The binder covered a surface of the CinA C-terminal domain-containing protein from Gordonia made up of an exposed β-strand, the loop leading into it and several neighbouring helices. It was an 81-residue minibinder with three helices and a C-terminal strand. Every structure and effect on binding described here came from a prediction model and is best read as a plausible estimate, since nothing was measured.

Target sequence: MSDVTDFSETCARLADAIVEQGVHVAVAESLTGGNLASELSKAPQAGDWFRGGVIAYHEDVKFGLLEVPEGPVVSETAARAMVATTARLFDAEIVVAVTGEAGPEPDEAAPGTVWFGLDHRGRVSATRKEFDGEPEDVLAQTIAYSLELIESCLR

Starting binder sequence: GKLRRRIERGLKIFQRMAEVARKYPKMKKSFEESAELVREMLEELDKSSGDDDEETEEIRKLKRKLKRKLKRDFGVIQVNL

Computed backbone of the complex, before any changes:
Amino acid sequence: MSDVTDFSETCARLADAIVEQGVHVAVAESLTGGNLASELSKAPQAGDWFRGGVIAYHEDVKFGLLEVPEGPVVSETAARAMVATTARLFDAEIVVAVTGEAGPEPDEAAPGTVWFGLDHRGRVSATRKEFDGEPEDVLAQTIAYSLELIESCLR
Amino acid sequence: GKLRRRIERGLKIFQRMAEVARKYPKMKKSFEESAELVREMLEELDKSSGDDDEETEEIRKLKRKLKRKLKRDFGVIQVNL
Repeated sequence: MSDVTDFSETCARLADAIVEQGVHVAVAESLTGGNLASELSKAPQAGDWFRGGVIAYHEDVKFGLLEVPEGPVVSETAARAMVATTARLFDAEIVVAVTGEAGPEPDEAAPGTVWFGLDHRGRVSATRKEFDGEPEDVLAQTIAYSLELIESCLR
Repeated sequence: GKLRRRIERGLKIFQRMAEVARKYPKMKKSFEESAELVREMLEELDKSSGDDDEETEEIRKLKRKLKRKLKRDFGVIQVNL
């Protein structure tokens, strides 16, 4: 039984596949505040395959660095821009971007709303999720789904 | 070696960041300064007479300086070197 906040076994499995395939990973985070990058950085051989990431918690980083159009930042458009730009910046074959509302207060979206961007070898997609729970539960589920997206590129 | 390739990759990343941030002068300047620090790391590697994998104290010092600069200027940007 895995702890929903213990990602070490999942990251080790991802690292094995990533190393075997010779690909690279980068991330763009907002609500997760660097915790996704932290989990990936701890994985085996991460120095060889994890290129790093951007913590775009403040809108200025989303607009100025990640090419998000000025306007809503919890949106399909924002997630697609974040992930596509991050892939170009870091020259990575697999990129995940996350932007969302962990709560407890709503802002652009209801608490638990998270948009994910995925860029796999230049193919960009976006998915919206509505997670239940307290902000810490939303953050853990966001990290878990991000790792699932990365894994989906390795199968 | 691996260290040189990582540092060269990092230089390219900061150069790209500066180009993307062209409409944001303070951000662009910060990334240009970050790229210069990474370039100094490459110069330190060159002083090792071709030993691409030796992380000297000077390189570690430059990495710490870069990390402090990024934290001061942006909060959190991570480029693995």

At the start, the binder's strand paired with the target's backbone at G53 and I55, while its first two helices lay over the target's L65, L89 and F90. Each mutant was compared with the parent, the best design up to that point. All mutations were in the binder.

The first mutant carried R9H, in the first helix, where the arginine lay against the target's R51 despite their like charges. Predicted binding was essentially unchanged. Histidine kept the contact without the charge conflict, suggesting that the repulsion had cost little.

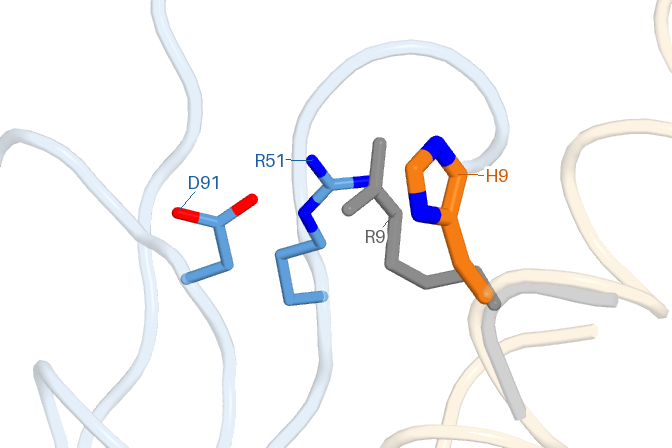
R9H near the target's R51 and D91, with the old side chain in gray, the new one in orange and target residues in blue. The close-ups each come from a single predicted structure, whose polar contacts are dashed; some don't hold up in repeat predictions, and the text doesn't count them.

R16F and M17W were introduced together in the same helix. R16 touched the target's L89 and hydrogen-bonded to its backbone, while M17 rested on the target's L65, L89 and F90. The mutant was far less likely to bind, by the model, which could not place it reliably on the target. Phenylalanine cannot donate that hydrogen bond and tryptophan may have been too bulky, but the two effects could not be separated.

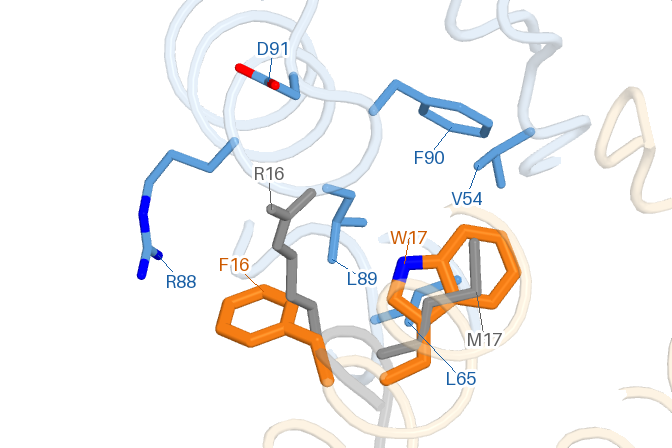
R16F and M17W with the target's L65, L89 and F90.

V79A shortened a strand residue that touched the target's F90. It was predicted to impair binding severely. Alanine made no stable contact, and the binder's Q78 lost its hydrogen bond to the target's S41, as did N80 its side-chain contact with the target's R51. A new salt bridge from the binder's R16 to the target's D91 did not compensate. Valine probably both covered F90 and steadied the strand, a conformation that β-branched residues favor.

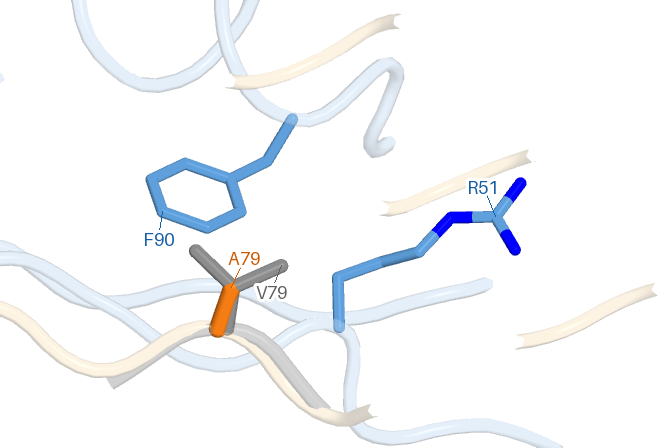
V79A beside the target's R51 and F90.

The next mutant combined F14Y, at a first-helix position with no lasting target contact, and Q78R. Q78 hydrogen-bonded to the target's S41 and, through its backbone, to G53. The pair was predicted to be harmless. Arginine reproduced both bonds and the tyrosine remained out of contact.

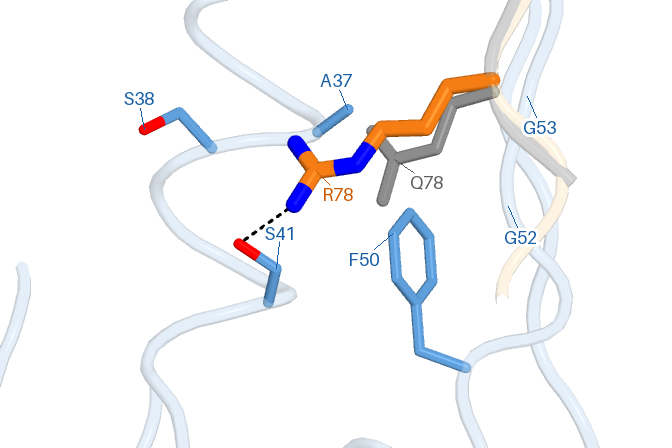
Q78R with the target's S41, F50, G52 and G53.

K2E, R16Y and V79Y replaced residues that engaged the target's D48 (by a salt bridge), L89 and F90, respectively. Predicted binding was much weaker, and no dependable binding mode emerged. Charge reversal beside D48, loss of the arginine's hydrogen bond and crowding at F90 could each have contributed.

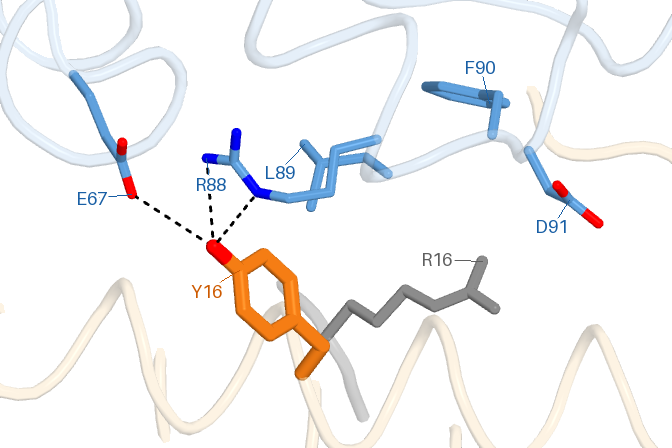
R16Y near the target's R88, L89 and F90.

V20T changed a first-helix residue that lay against the target's L65 and E67. The mutation was predicted to improve binding, and this mutant became the parent. Threonine kept both contacts and added a hydrogen bond to the target's R88, while the binder's M27 gained contact with the target's V61. Being shaped like valine but bearing a hydroxyl, threonine probably suited this boundary between nonpolar and charged surface.

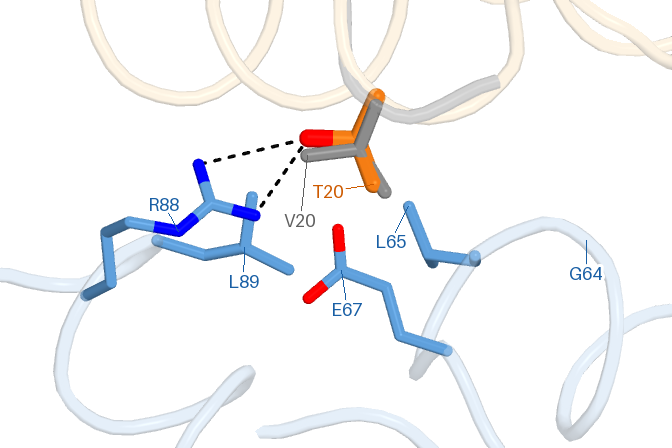
V20T among the target's L65, E67 and R88.

F74I altered a third-helix residue that only grazed the target's H58 and V61. The model found the mutant about as likely to bind as the parent, which was retained. Isoleucine just brushed V61, consistent with a peripheral position.

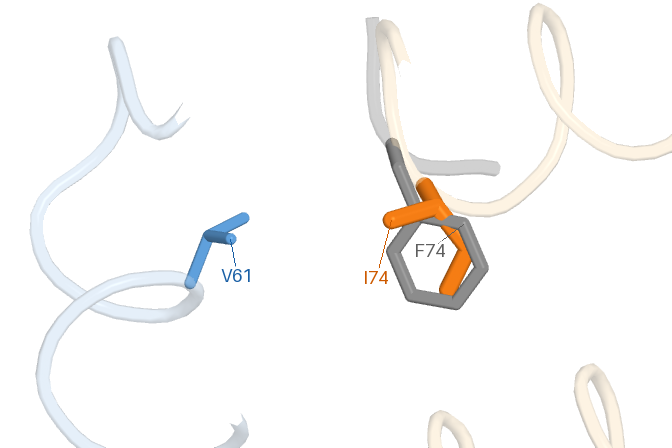
F74I beside the target's V61.

K28S, V76I and Q78Y were then combined. K28, in the second helix, had no stable target contact, V76 touched the target's I55 and paired with its backbone, and Q78 bonded to the target's S41 and G53. Predicted binding was stronger, and all three mutations were carried forward. S28 stayed out of contact and I76 preserved the interactions with I55. Y78 kept the backbone pairing but traded the S41 hydrogen bond for contact with the target's F50 and G52, and the binder's T20 drew away from the target's L65. A flat ring can lie closely over glycine, which may explain the gain, although no mutation was isolated.

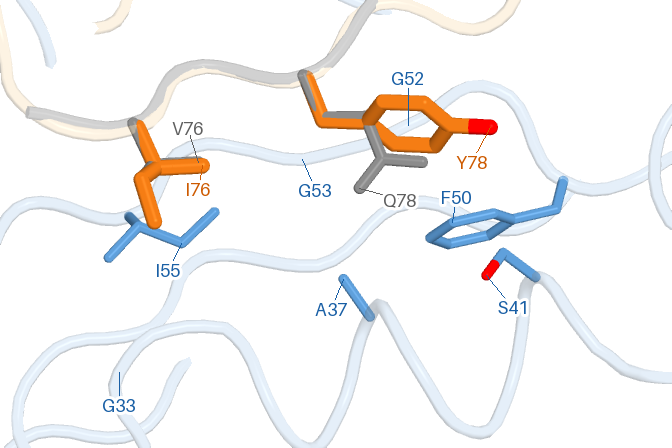
V76I and Q78Y along the target's F50, G52, G53 and I55.

R9L returned to the arginine adjoining the target's R51. It made no appreciable difference to predicted binding and was not kept. Leucine still touched R51, while the binder's R6 lost a contact with the target's G47. As with histidine, removing the charge brought no evident benefit.

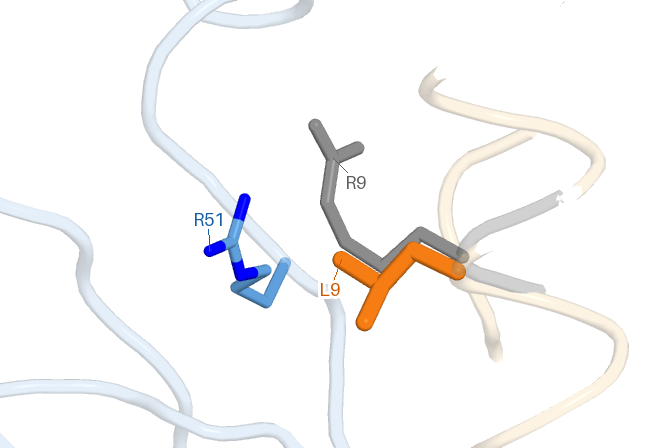
R9L next to the target's R51.

R5E, E54V and R64E fell in the first helix, a loop and the third helix, at positions without persistent target contacts. Together they were predicted to be neutral. The new residues also stayed off the target, which probably explains why so large a change in charge was tolerated.

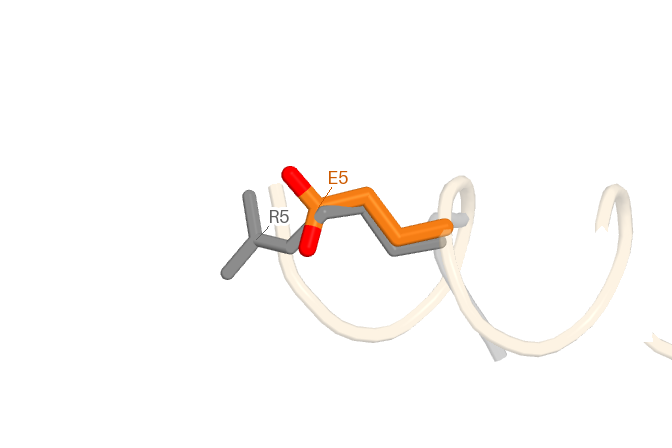
R5E, with no target residue close enough to be drawn.

M27E and Y78K put charges at two interface positions. M27, in the second helix, lay against the target's D60, G64 and L65, and Y78 covered the target's F50 and G52. By the model, this mutant was much less likely to bind. E27 had no stable contact, K78 kept only the backbone bond to the target's G53, and the binder's Y24 lost its hydrogen bond to the target's E70. Glutamate may have been repelled by D60 and lysine could not offer a flat ring, but their shares of the loss were unresolved.

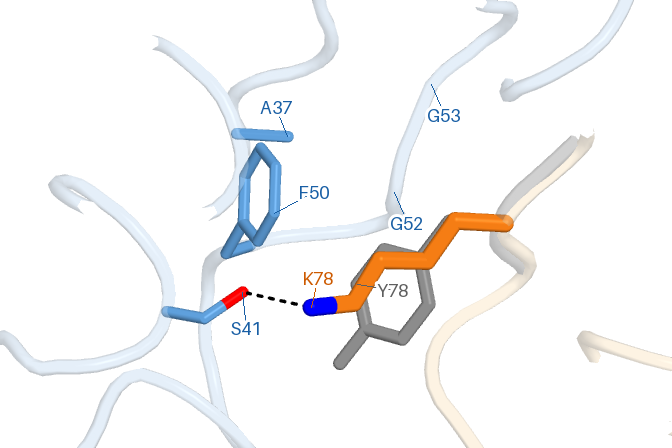
Y78K with the target's F50, G52 and G53.

L37I, in the second helix, and D51N, in a loop, replaced residues that did not consistently reach the target. Predicted binding stayed at the parent's level. Both were conservative changes, and neither created a contact.

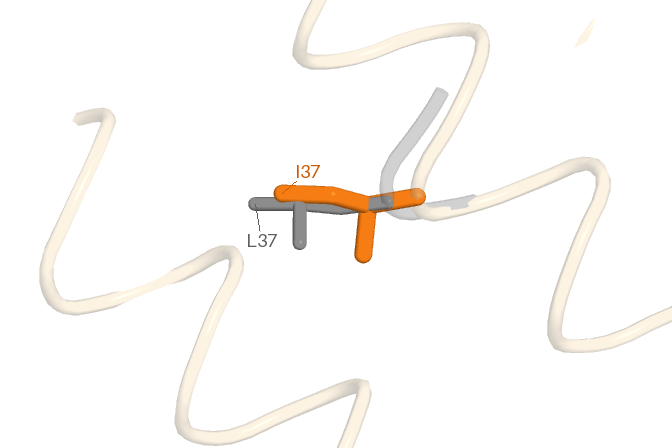
L37I, with no target residue near enough to be shown.

F31M and V79I changed a second-helix residue touching the target's L65 and the valine touching the target's F90. The combination was predicted to be harmless but was not adopted. M31 lost the L65 contact, which therefore seemed dispensable. I79 maintained contact with F90, presumably because isoleucine, unlike alanine, has the branching and enough bulk to stand in for valine.

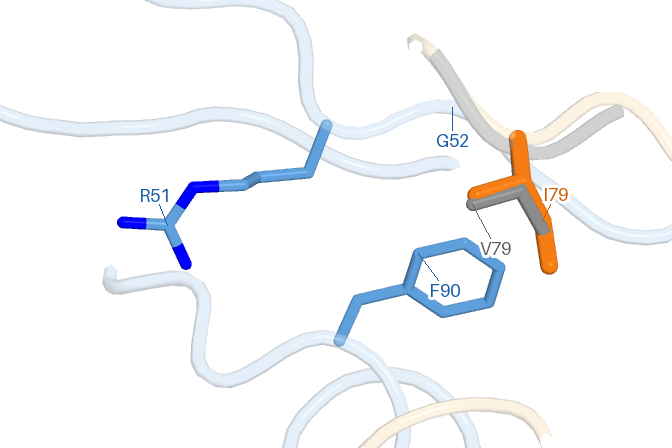
V79I with the target's R51, G52 and F90.

S34A, at a second-helix position lacking stable target contact, was paired with F74I, where the phenylalanine now skimmed the target's I55, H58 and V61. The mutant was more likely to bind, by the model, and became the parent. A34 remained off the target and I74 only brushed V61, but the binder's I77 gained contact with the target's V54. F74I alone had been neutral in an earlier parent, so alanine may have helped by stabilizing its helix, or the two may have acted together. The mutated residues' own contacts did not explain the gain.

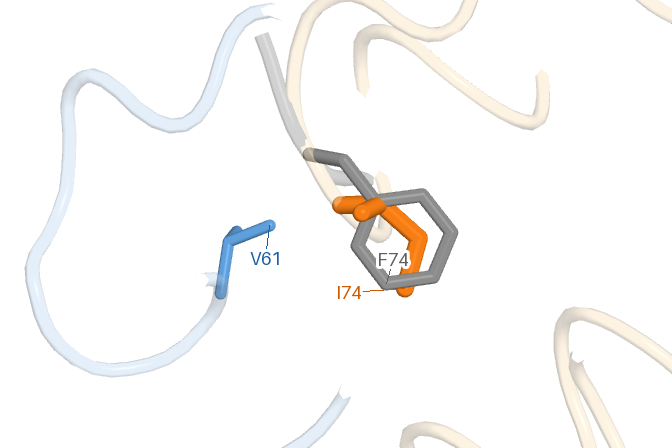
F74I near the target's V61.

M17L replaced the methionine spanning the target's L65, L89 and F90. This modest substitution was predicted to be very harmful. Leucine kept L65 and L89 but lost F90. The binder's T20 and Y24 also lost their hydrogen bonds to the target's R88 and E70, and Y24 left the target's F63. New contacts from the binder's T20 and I76 to the target's L65 and V61 did not make up for this. Methionine's long, flexible chain probably reached F90 in a way that a shorter, branched one could not.

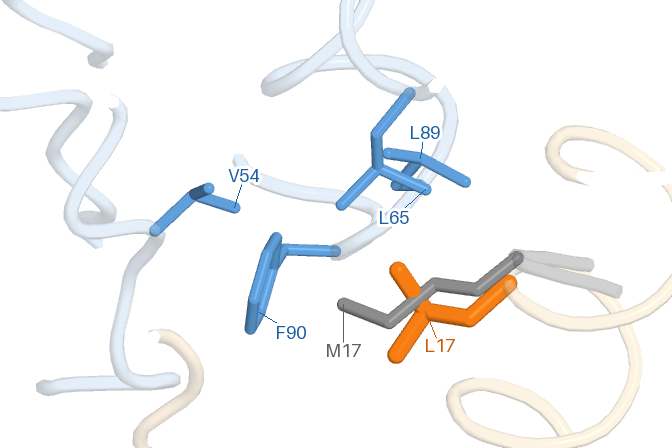
M17L among the target's V54, L65, L89 and F90.

R9Y, R16K and Y78F were made together. R9 adjoined the target's R51, R16 by now hydrogen-bonded to the target backbone at both R88 and L89, and Y78 touched the target's S41, F50 and G52. Predicted binding was weaker. Y9 still touched R51 and K16 kept both bonds, while F78 lost only the S41 contact. The missing hydroxyl may have mattered, but the contacts did not single out a cause.

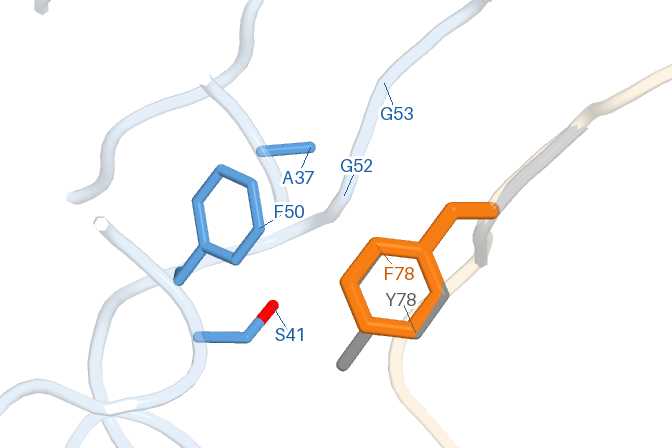
Y78F with the target's S41, F50 and G52.

R16Y was also examined alone, replacing the arginine bonded to the backbone of the target's R88 and L89. It was predicted to impair binding. Tyrosine still touched L89 but formed neither bond, a loss not offset by a new one from the binder's N80 to the backbone of the target's G47. Arginine probably suited this site because backbone carbonyls at the end of a helix favor a positively charged donor.

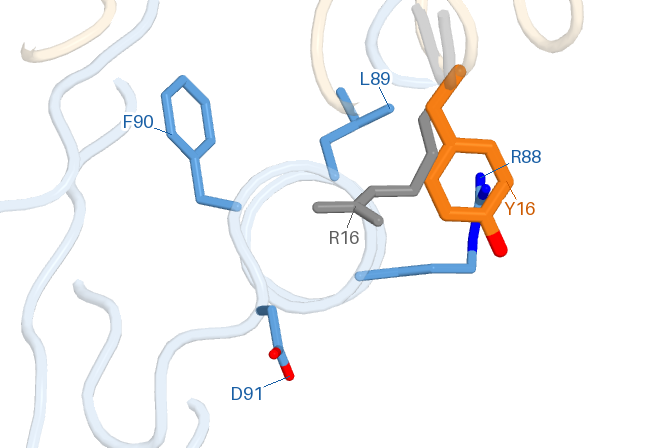
R16Y beside the target's R88, L89, F90 and D91.

R16L, M17I and V79F changed three residues that together contacted the target's L65, R88, L89 and F90. The mutant was predicted to bind far more weakly, and the model settled on no credible complex. Loss of the donor at position 16, branching at 17 and extra bulk at 79 were all plausible causes.

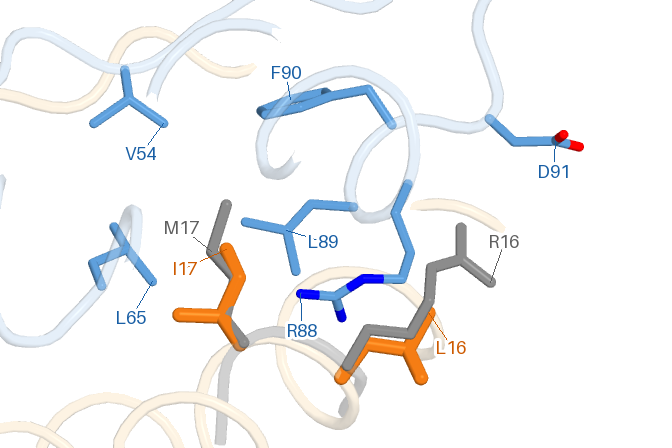
R16L and M17I with the target's L65, R88, L89 and F90.

K2N removed the first-helix lysine that formed a salt bridge with the target's D48. Predicted binding hardly changed, and the parent was kept. Asparagine made only glancing contact with D48, suggesting that this bridge at the rim had contributed little.

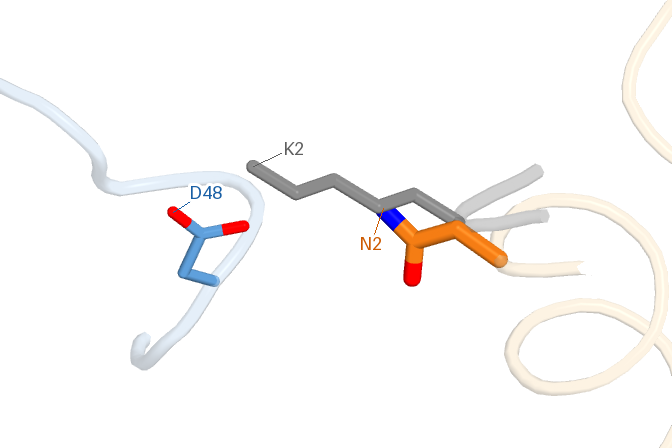
K2N near the target's D48.

The best design overall carried V20T, K28S, S34A, F74I, V76I and Q78Y. The model placed it on the target with confidence and judged it far more likely to bind than the starting design.

Final binder sequence: GKLRRRIERGLKIFQRMAETARKYPKMSKSFEEAAELVREMLEELDKSSGDDDEETEEIRKLKRKLKRKLKRDIGIIYVNL

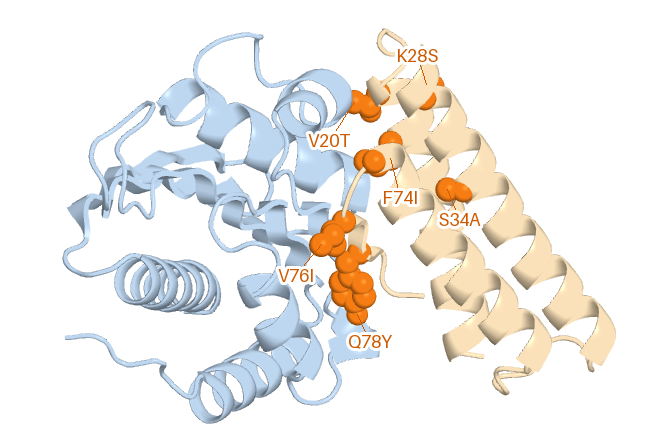
The final complex, with the target in pale blue, the binder in pale orange and side chains that differ from the start as orange spheres.

Taken together, the predictions favored a binder that paired a strand with the target's G53 and I55 and closely covered the target's L65, L89 and F90. That nonpolar patch called for methionine at binder position 17 and valine or isoleucine at 79. Around it, the model preferred arginine at 16 for the backbone of the target's R88 and L89, and threonine at 20 for a hydrogen bond to R88. Tyrosine at 78, over the target's F50 and G52, and methionine at 27, against G64 and L65, were also favored, though only on evidence from combined mutations. Binder positions 2, 9 and 31 were more permissive. The predictions argued against leucine at 17, alanine at 79 and tyrosine at 16, and less directly against aromatic residues at 17 or 79 and a negative charge at 27.